Nanobody mutations against a DUF2249 domain

The binder covered a patch of helices and loops on a DUF2249 domain-containing protein from unclassified Gammaproteobacteria. This surface combined prolines and other nonpolar side chains with exposed arginines. All structures and binding changes described here were computed, and none was measured.

Target sequence: MRAKEITLDACDLEPPEPYELATAALKNLQPGEYVRLLIPRQPRILYPWLAEHSFMATTRRINDELFEIFIWAGHDTDTGSEINHMLK

Starting nanobody (VHH) sequence: EVQLQESGGGLVQAGGSLRLSCAASGRTSSIFAMGWFRQAPGKEREFVAEILWVDGFKYYADSVKGRFTISRDNAKNTVYLQMNSLKPEDTAVYYCAATKNFYGDVDYWGQGTQVTVSS

This is the structural model for those sequences.
């Protein structure tokens, strides 16, 4: 895995911190980096934000109270390919 | 506790416009986002538009993009829905909604305001 992970754990955060943490990290995302967001439920409000700002995401349910959301810049196709291979 | 009061519904001809308002009162500091859902007779309640309180990010259901605009007045704890180019299929009860968190579960609902678009 050549891409660099930025792990964000939002499971114990209160609003608006999960949103602010995720969006701040993504606005500073560099080529070859991706965010792995840990969150207790799927963030309905985040997904429209990702689409509007040209990010791609894949969500993996770990259990009933934990989700992983892998987020990368849509134009960074190499990073996206590495993530998709990792999750197979 | 948060109370939501809608206004501005009514009867309008196709192609016309209406502006809905929703005023929030009570413990409004807990609000993360406010928005609008609608429910036509015999159908499920569906999302229309939402605006975030923290930074003003807004988003819409595909069926209303380009025709509806959501906006806010933070000083009055009020959101607005400007509905242009209205179609008969926009006929519904429009509900104001407020959420306390990032996940988007609606925590508070208004009583609803009827919008009827005649052909």
């Amino acid at each position: 895995m050549r891409a660099k992970e930025i792990t964000l754990d939002a499971c114990d955060l209160e609003p608006p911190e999960p949103y602010e943490l995720a969006t701040a990290a993504l606005k500073n995302l560099q080529p070859g980096e991706y965010v792995r967001l840990l969150i207790p439920r799927q963030p309905r409000i985040l997904y429209p934000w990702l689409a509007e700002h040209s990010f791609m995401a894949t969500t993996r349910r770990i259990n009933d109270e934990l989700f992983e959301i892998f987020i990368w810049a849509g134009h960074d196709t190499d990073t996206g390919s590495e993530i998709n291979h990792m999750l197979k | 506790e948060v109370q939501l009061q809608e206004s501005g519904g009514g009867l309008v001809q196709a192609g016309g416009s209406l502006r809905l308002s929703c005023a929030a009162s009570g413990r409004t500091s807990s609000i993360f986002a406010m928005g609008w859902f609608r429910q036509a007779p015999g159908k499920e309640r569906e999302f229309v538009a939402e605006i975030l309180w923290v930074d003003g990010f807004k988003y819409y259901a595909d069926s209303v993009k380009g025709r509806f605009t959501i906006s806010r007045d933070n000083a009055k704890n009020t959101v607005y829905l400007q509905m242009n180019s209205l179609k008969p299929e926009d006929t519904a009860v429009y509900y104001c909604a407020a959420t306390k968190n990032f996940y988007g579960d609606v925590d508070y609902w208004g009583q609803g305001t009827q919008v009827t678009v005649s052909s």

Residues are numbered sequentially along each chain, without an antibody numbering scheme. At the start, the binder's CDR1 lay against target Pro16, Tyr19 and Ile45. CDR2 stretched from that area to the helix running from Arg44 to His53, while CDR3 reached Pro15, Pro18 and the segment from Ile39 to Leu46. Each step was made on the baseline, the best design up to that point, and compared with it.

Step 1. As a result of V54M/N101F, predicted affinity decreased sharply, and neither mutation was kept. In CDR2, Met54 retained the contacts of Val54 with target Pro16 and Tyr19 but lost Glu20. In CDR3, Phe101 lay against Pro15, as Asn101 had, and also reached Arg41. Binder Phe32 meanwhile came away from target Pro16, and Phe102 from Pro43. The bulkier side chains may have disturbed their neighbours, though their effects could not be separated.

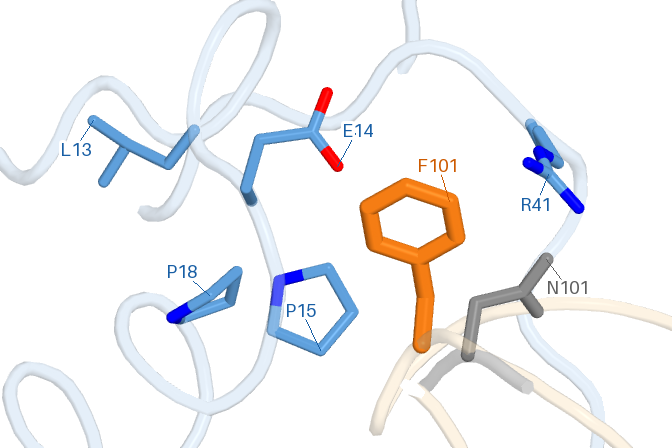
N101F near target Pro15 and Arg41, with the old side chain in gray, the new one in orange and target residues in blue. Here and below, any dashes link polar atoms that lie close in one sampled model; the text follows the consensus of the predictions, so the two can differ.

Step 2. With D105E/D107A in CDR3, the binder was predicted to hold the target more firmly, and this became the baseline. Glu105 preserved the salt bridge from Asp105 to target Arg41, while position 107 had no lasting target contact before or after. Binder Glu50 lost its salt bridge to target Arg44. The longer glutamate may have reached Arg41 more comfortably, but the gain could not be assigned to either mutation alone.

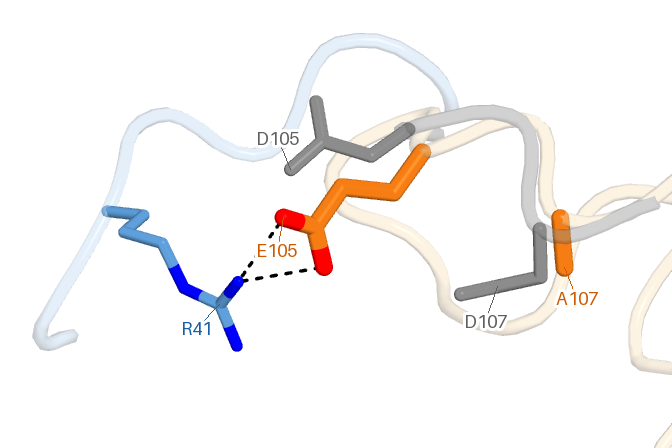
D105E/D107A, shown with target Arg41.

Step 3. With L52V, the computed affinity of the binder for the target rose, and the mutation was carried forward. Leu52 in CDR2 had touched target Tyr19 and Ile45, whereas Val52 touched only Tyr19. Losing a contact did not explain the gain, although a shorter nonpolar side chain might have eased crowding.

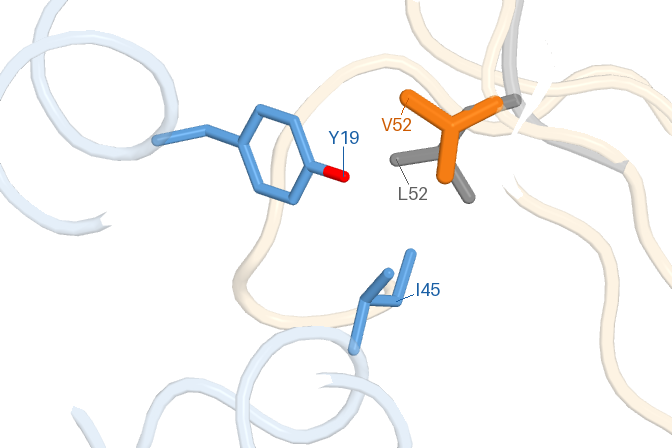
L52V beside target Tyr19 and Ile45.

Step 4. Summary for F102Y: a predicted setback, so Phe102 stayed. This CDR3 residue sat among target Pro18, Tyr19, Ile39, Pro43 and Leu46, with its backbone hydrogen-bonded to that of Arg44 and Ile45. Tyrosine kept all of this except the Ile39 contact. Its added hydroxyl probably fitted poorly in a confined, largely nonpolar pocket.

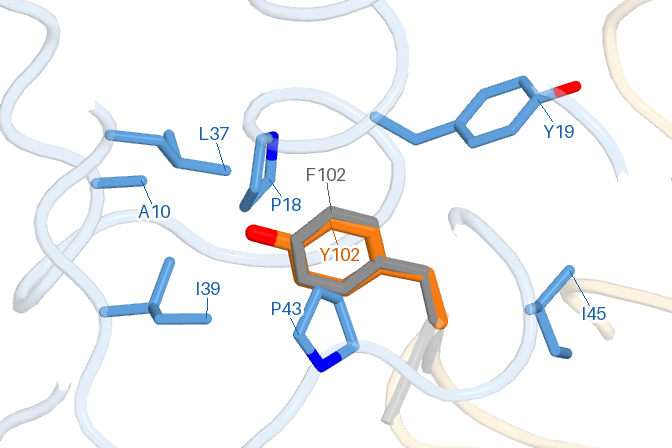
F102Y among target residues including Pro18, Tyr19, Ile39 and Pro43.

Step 5. The predictions suggested that Y103E made the binder less potent than the baseline, and it was dropped. Tyr103 in CDR3 had rested on target Ile39, Pro40 and Arg41. Glu103 touched Arg41 and Gln42 but formed no salt bridge, although binder Glu50 regained its own with Arg44. A charge without a good partner may have been costly here.

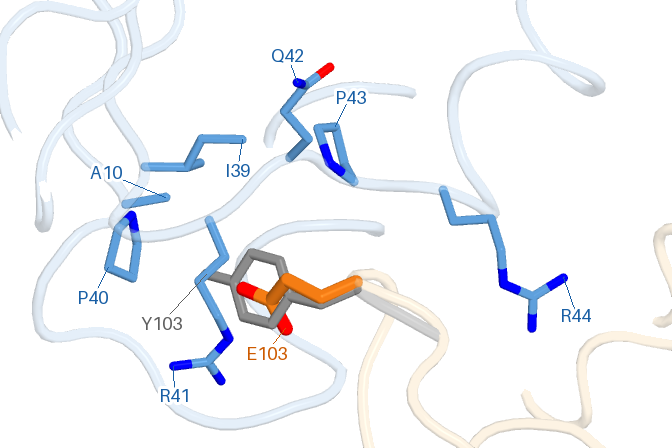
Y103E beside the target segment from Ile39 to Arg44.

Step 6. As a result of A33R, expected affinity fell steeply, and the baseline stood. Ala33 in CDR1 had only grazed target Ile45. The arginine variant could not be placed reliably on the target, so its contacts were unknown. There was plausibly too little room for a long, charged side chain next to that nonpolar residue.

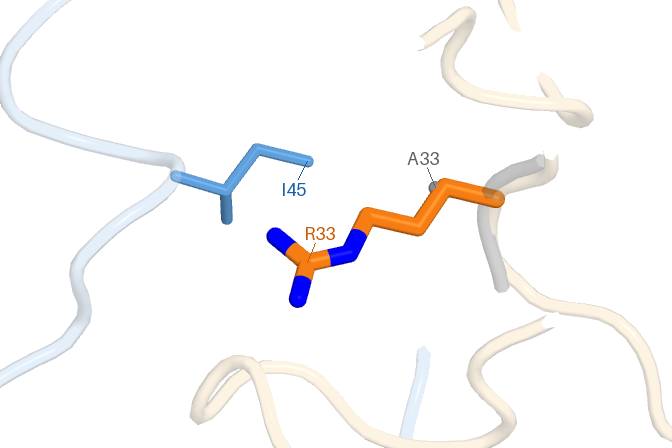
A33R near target Ile45.

Step 7. With F32L, the modelled binder held the target less firmly, and Phe32 was retained. Its CDR1 ring had spanned target Pro16, Tyr19 and Ile45, but leucine missed Tyr19. Binder Tyr59 also lost target Ile45 and Asn101 lost Pro15, while Phe102 picked up Leu37. Nonpolar character alone seemed insufficient without the breadth of the ring.

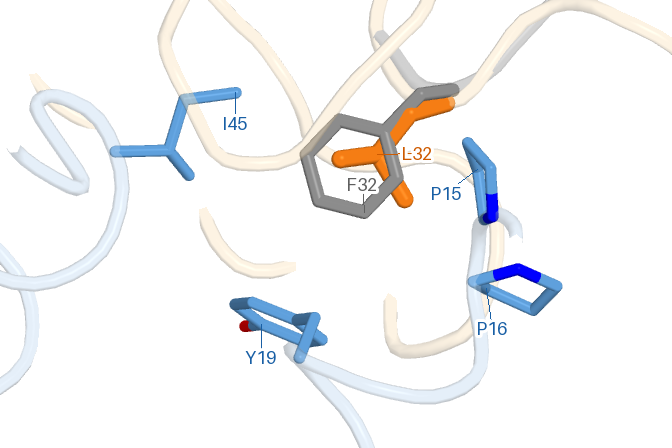
F32L with target Pro15, Pro16, Tyr19 and Ile45.

Step 8. With E105S, predicted affinity fell, so Glu105 remained. Short, neutral serine gave up the salt bridge to target Arg41 and made no stable contact in its place. Target Arg44 gained a salt bridge from binder Glu50 and hydrogen bonds from Tyr59 and the Tyr103 backbone, while Tyr59 left Ile45. The new bonds apparently did not compensate, which suggested that the charge pair with Arg41 mattered.

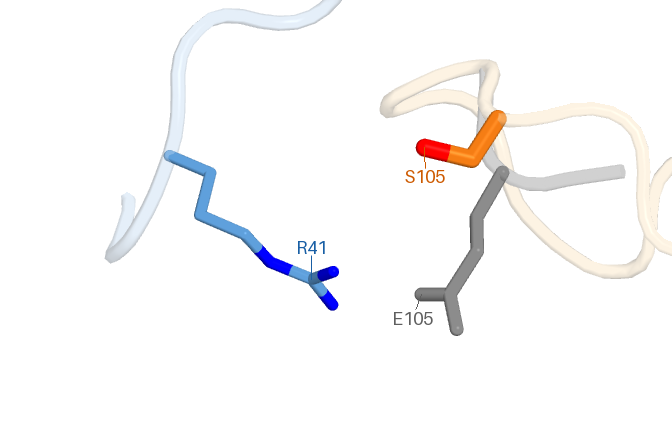
E105S opposite target Arg41.

Step 9. Summary for F102V: a predicted improvement, adopted as the new baseline. Valine gave up the ring's contacts with target Pro18 and Ile39, kept Tyr19, Pro43 and Leu46, and added packing against Ile45. The backbone hydrogen bonds to Arg44 and Ile45 persisted. A compact, branched side chain may have let CDR3 settle more easily against the start of this helix.

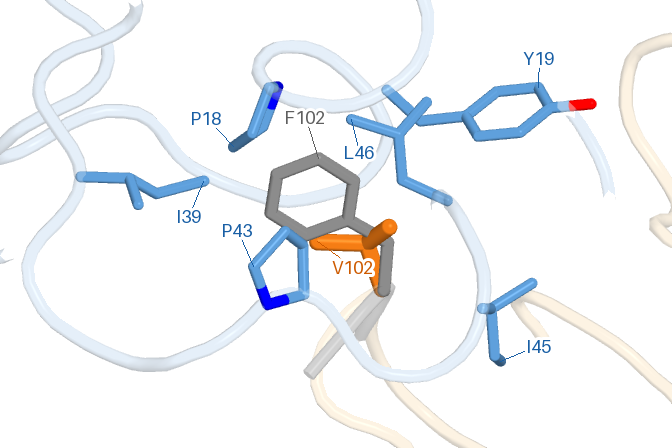
F102V among target Pro18, Tyr19, Ile39, Pro43, Ile45 and Leu46.

Step 10. V102W was expected to render the binder less potent than the baseline, and Val102 stayed. Tryptophan kept the backbone hydrogen bonds and reached further, adding target Pro18, Ala22, Leu37 and Ile39. It lost the packing on Ile45, however, as did binder Tyr59. Together with the phenylalanine and tyrosine results, this suggested that a close fit counted for more here than the amount of surface touched.

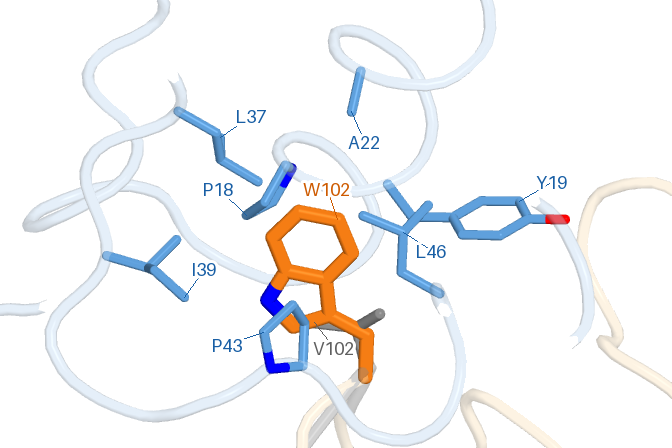
V102W with target residues including Pro18, Ala22, Leu37 and Ile39.

Step 11. As a result of Y59L/Y103R, computed affinity decreased greatly, and both mutations were discarded. Tyr59 in CDR2 had lain on target Ile45 and Pro48, and Tyr103 on Ile39, Pro40 and Arg41. No dependable binding arrangement emerged for the variant. Arg103 might have been repelled by target Arg41 and Arg44, but the leucine could also have contributed.

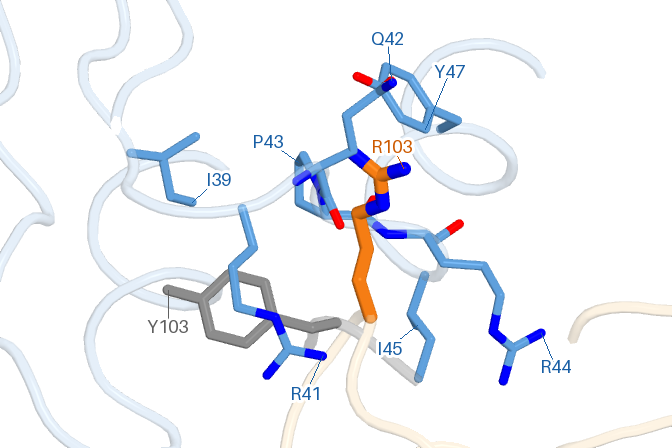
Y103R near target Arg41 and Arg44, with the variant laid onto the earlier design's pose.

Step 12. With F32D/T99G, the binder was predicted to hold the target far less firmly, and the baseline was unchanged. Phe32 had covered target Pro16, Tyr19 and Ile45, while Thr99 in CDR3 had just brushed Ile45. The variant's position on the target was too uncertain to read contacts from. Aspartate would put a charge against a nonpolar patch and glycine could loosen CDR3, so either might have been responsible.

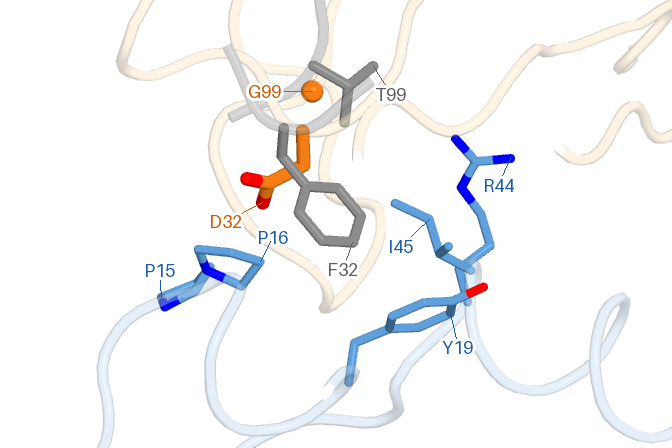
F32D/T99G with target Pro15, Pro16, Tyr19, Arg44 and Ile45.

Step 13. With D55T, modelled affinity fell a long way, and Asp55 was kept. Both side chains at this CDR2 position touched target Tyr19 and hydrogen-bonded to it. The visible difference was next door, where binder Val54 lost Tyr19 and Glu20. Aspartate may have supported the loop's shape or made a stronger hydrogen bond, but the contacts explained the size of the loss only in part.

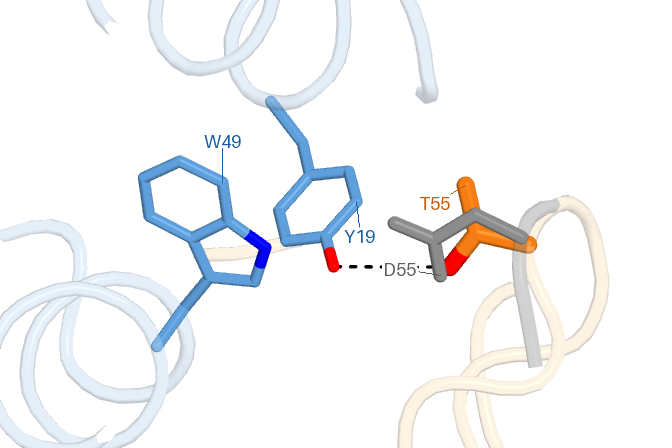
D55T near target Tyr19 and Trp49.

Step 14. Summary for F57E: a setback in predicted binding, not carried forward. Phe57 in CDR2 had lain along the target helix at Pro48, Trp49, Glu52 and His53. Glutamate retained only Trp49, and binder Tyr59 shifted from Ile45 to Trp49. The lost ring packing was a likely cause, perhaps compounded by a negative charge near target Glu52.

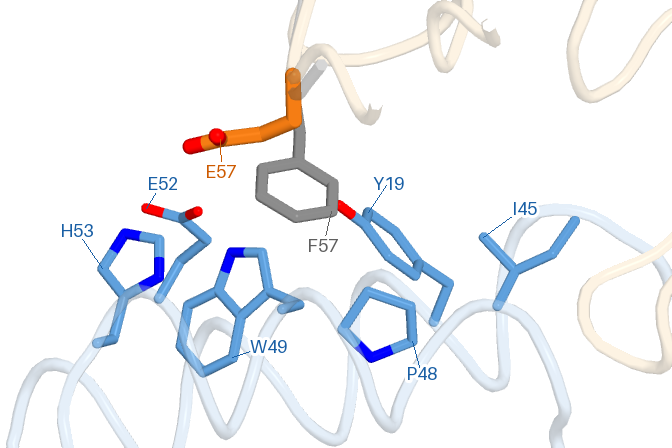
F57E beside target Pro48, Trp49, Glu52 and His53.

Step 15. Y59N/T99V left the binder about as potent as the baseline in the predictions, and the pair was not adopted. Asn59 kept target Pro48 but lost Ile45, which Val99 only skimmed, as Thr99 had. Binder Glu50 gained contact with Ile45, and Val54 traded Glu20 for Pro16. The ring at position 59 seemed dispensable in this combination, although opposing effects could have cancelled.

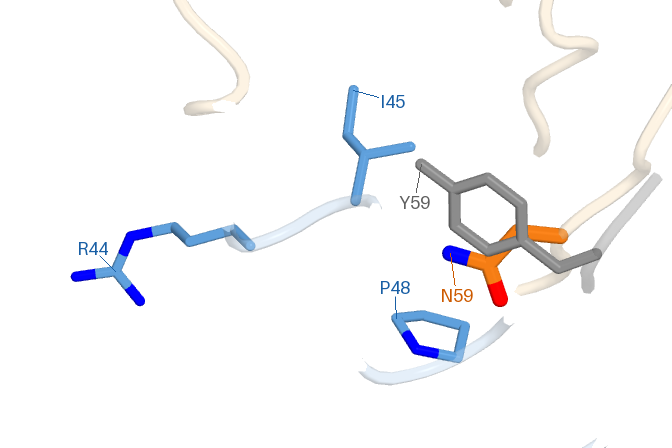
Y59N with target Arg44, Ile45 and Pro48.

Step 16. As a result of F32Q, predicted affinity dropped heavily, and Phe32 again stayed. Glutamine kept target Pro16 but missed Tyr19 and Ile45. Binder Tyr59 and Val102 also lost Ile45, and Asn101 lost Pro15, although Thr99 moved against Ile45. A flexible, polar side chain probably could neither cover this patch nor support the neighbouring loops.

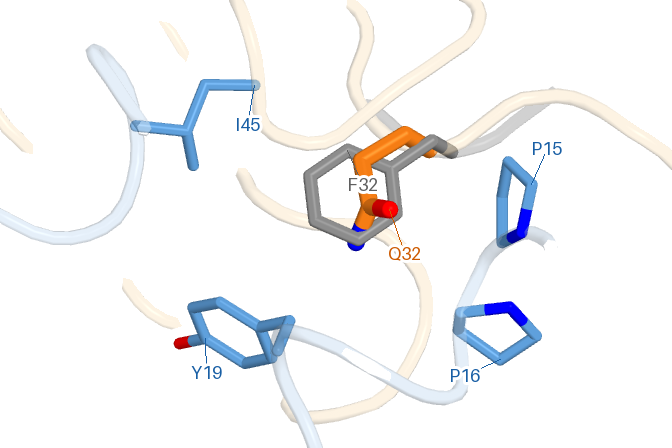
F32Q near target Pro15, Pro16, Tyr19 and Ile45.

Step 17. With N101L, the binder's computed hold on the target was much weaker, and the mutation was set aside. Leucine touched target Pro15 just as asparagine had, but the adjacent binder Val102 lost Ile45 and Leu46. Asn101 may have helped shape CDR3 so that its neighbour could seat properly. That reading also fitted step 1, where a nonpolar replacement accompanied a lost contact at position 102.

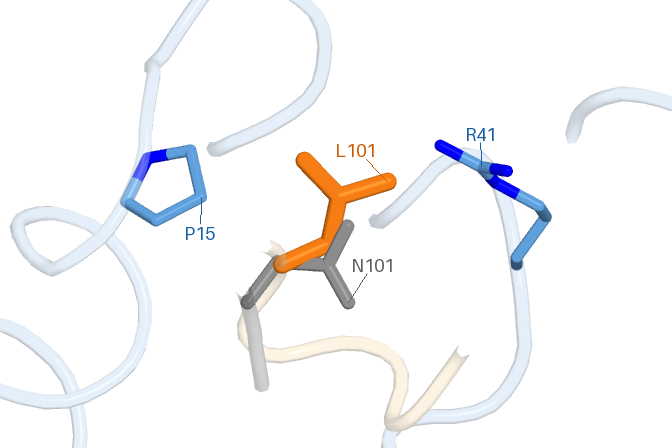
N101L with target Pro15 and Arg41.

Step 18. With F32V, expected affinity fell markedly, leaving the baseline in place. Valine lost target Pro16 and Tyr19 and scarcely reached Ile45. Binder Tyr59 and Val102 lost Ile45 and Asn101 lost Pro15, while Val102 gained Pro18. Valine fared worse than the longer leucine had against an earlier baseline, consistent with a need for both size and nonpolar character.

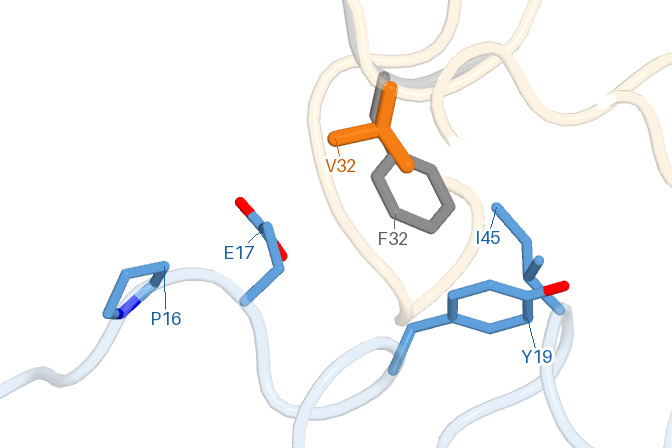
F32V near target Pro16, Glu17, Tyr19 and Ile45.

Step 19. Summary for Y103Q: a roughly neutral change in predicted binding, so Tyr103 remained. Glutamine gave up target Ile39 and Pro40 but stayed against Arg41 and hydrogen-bonded to its backbone. That bond may have offset the lost packing. Since the similarly sized glutamate had done worse, the earlier loss probably involved its charge and not simply removal of the ring.

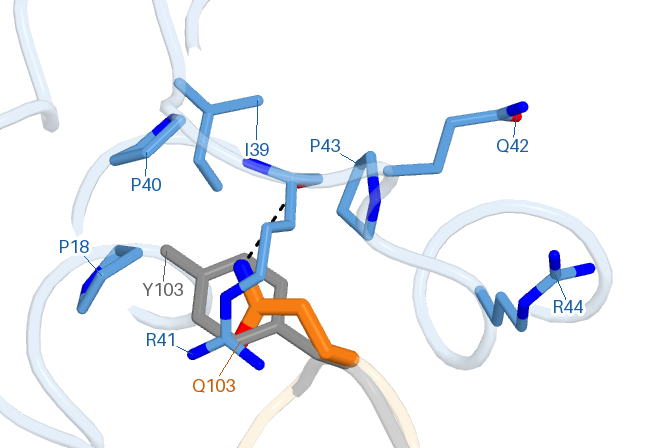
Y103Q beside the target segment from Ile39 to Arg44.

The best design was the baseline from step 9, carrying L52V/F102V/D105E/D107A. It was predicted to bind far better than the starting nanobody, and its interface was modelled with confidence.

Final sequence: EVQLQESGGGLVQAGGSLRLSCAASGRTSSIFAMGWFRQAPGKEREFVAEIVWVDGFKYYADSVKGRFTISRDNAKNTVYLQMNSLKPEDTAVYYCAATKNVYGEVAYWGQGTQVTVSS

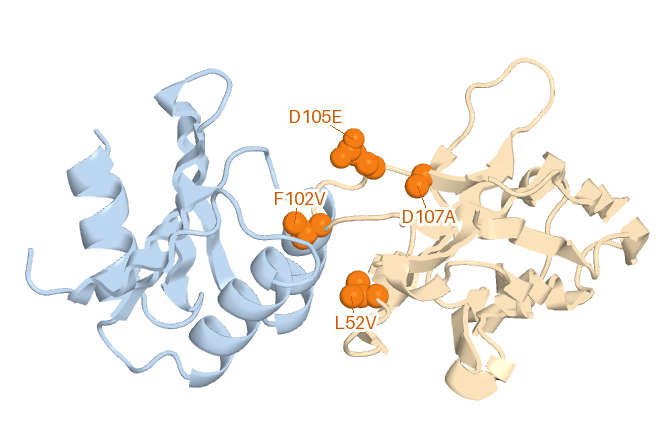
The final complex, with the target in pale blue, the binder in pale orange and the side chains that differ from the start as orange spheres.

Overall, the predictions favored a binder that fitted closely around target Tyr19 and Ile45. Binder position 32 needed a broad, nonpolar ring to span those residues and Pro16, and Phe57 supplied another along the helix from Pro48 to His53. Compact valines were preferred at position 52, against Tyr19, and at position 102, where the backbone also bonded to target Arg44 and Ile45. Among polar residues, the predictions favored Asp55 at target Tyr19, Asn101 at Pro15 and an acidic side chain at position 105 paired with Arg41. There was more latitude at position 103, where neutral tyrosine or glutamine served, and possibly at position 59.

The predictions argued against smaller or polar replacements for Phe32, arginine at position 33, threonine at 55, glutamate at 57, bulky nonpolar residues at 101 and aromatic rings at 102. Charge at position 103 also looked unfavorable, though arginine was tried there only alongside another mutation. Extra contacts were a poor guide on this surface, particularly when they came at the expense of packing around target Tyr19 and Ile45.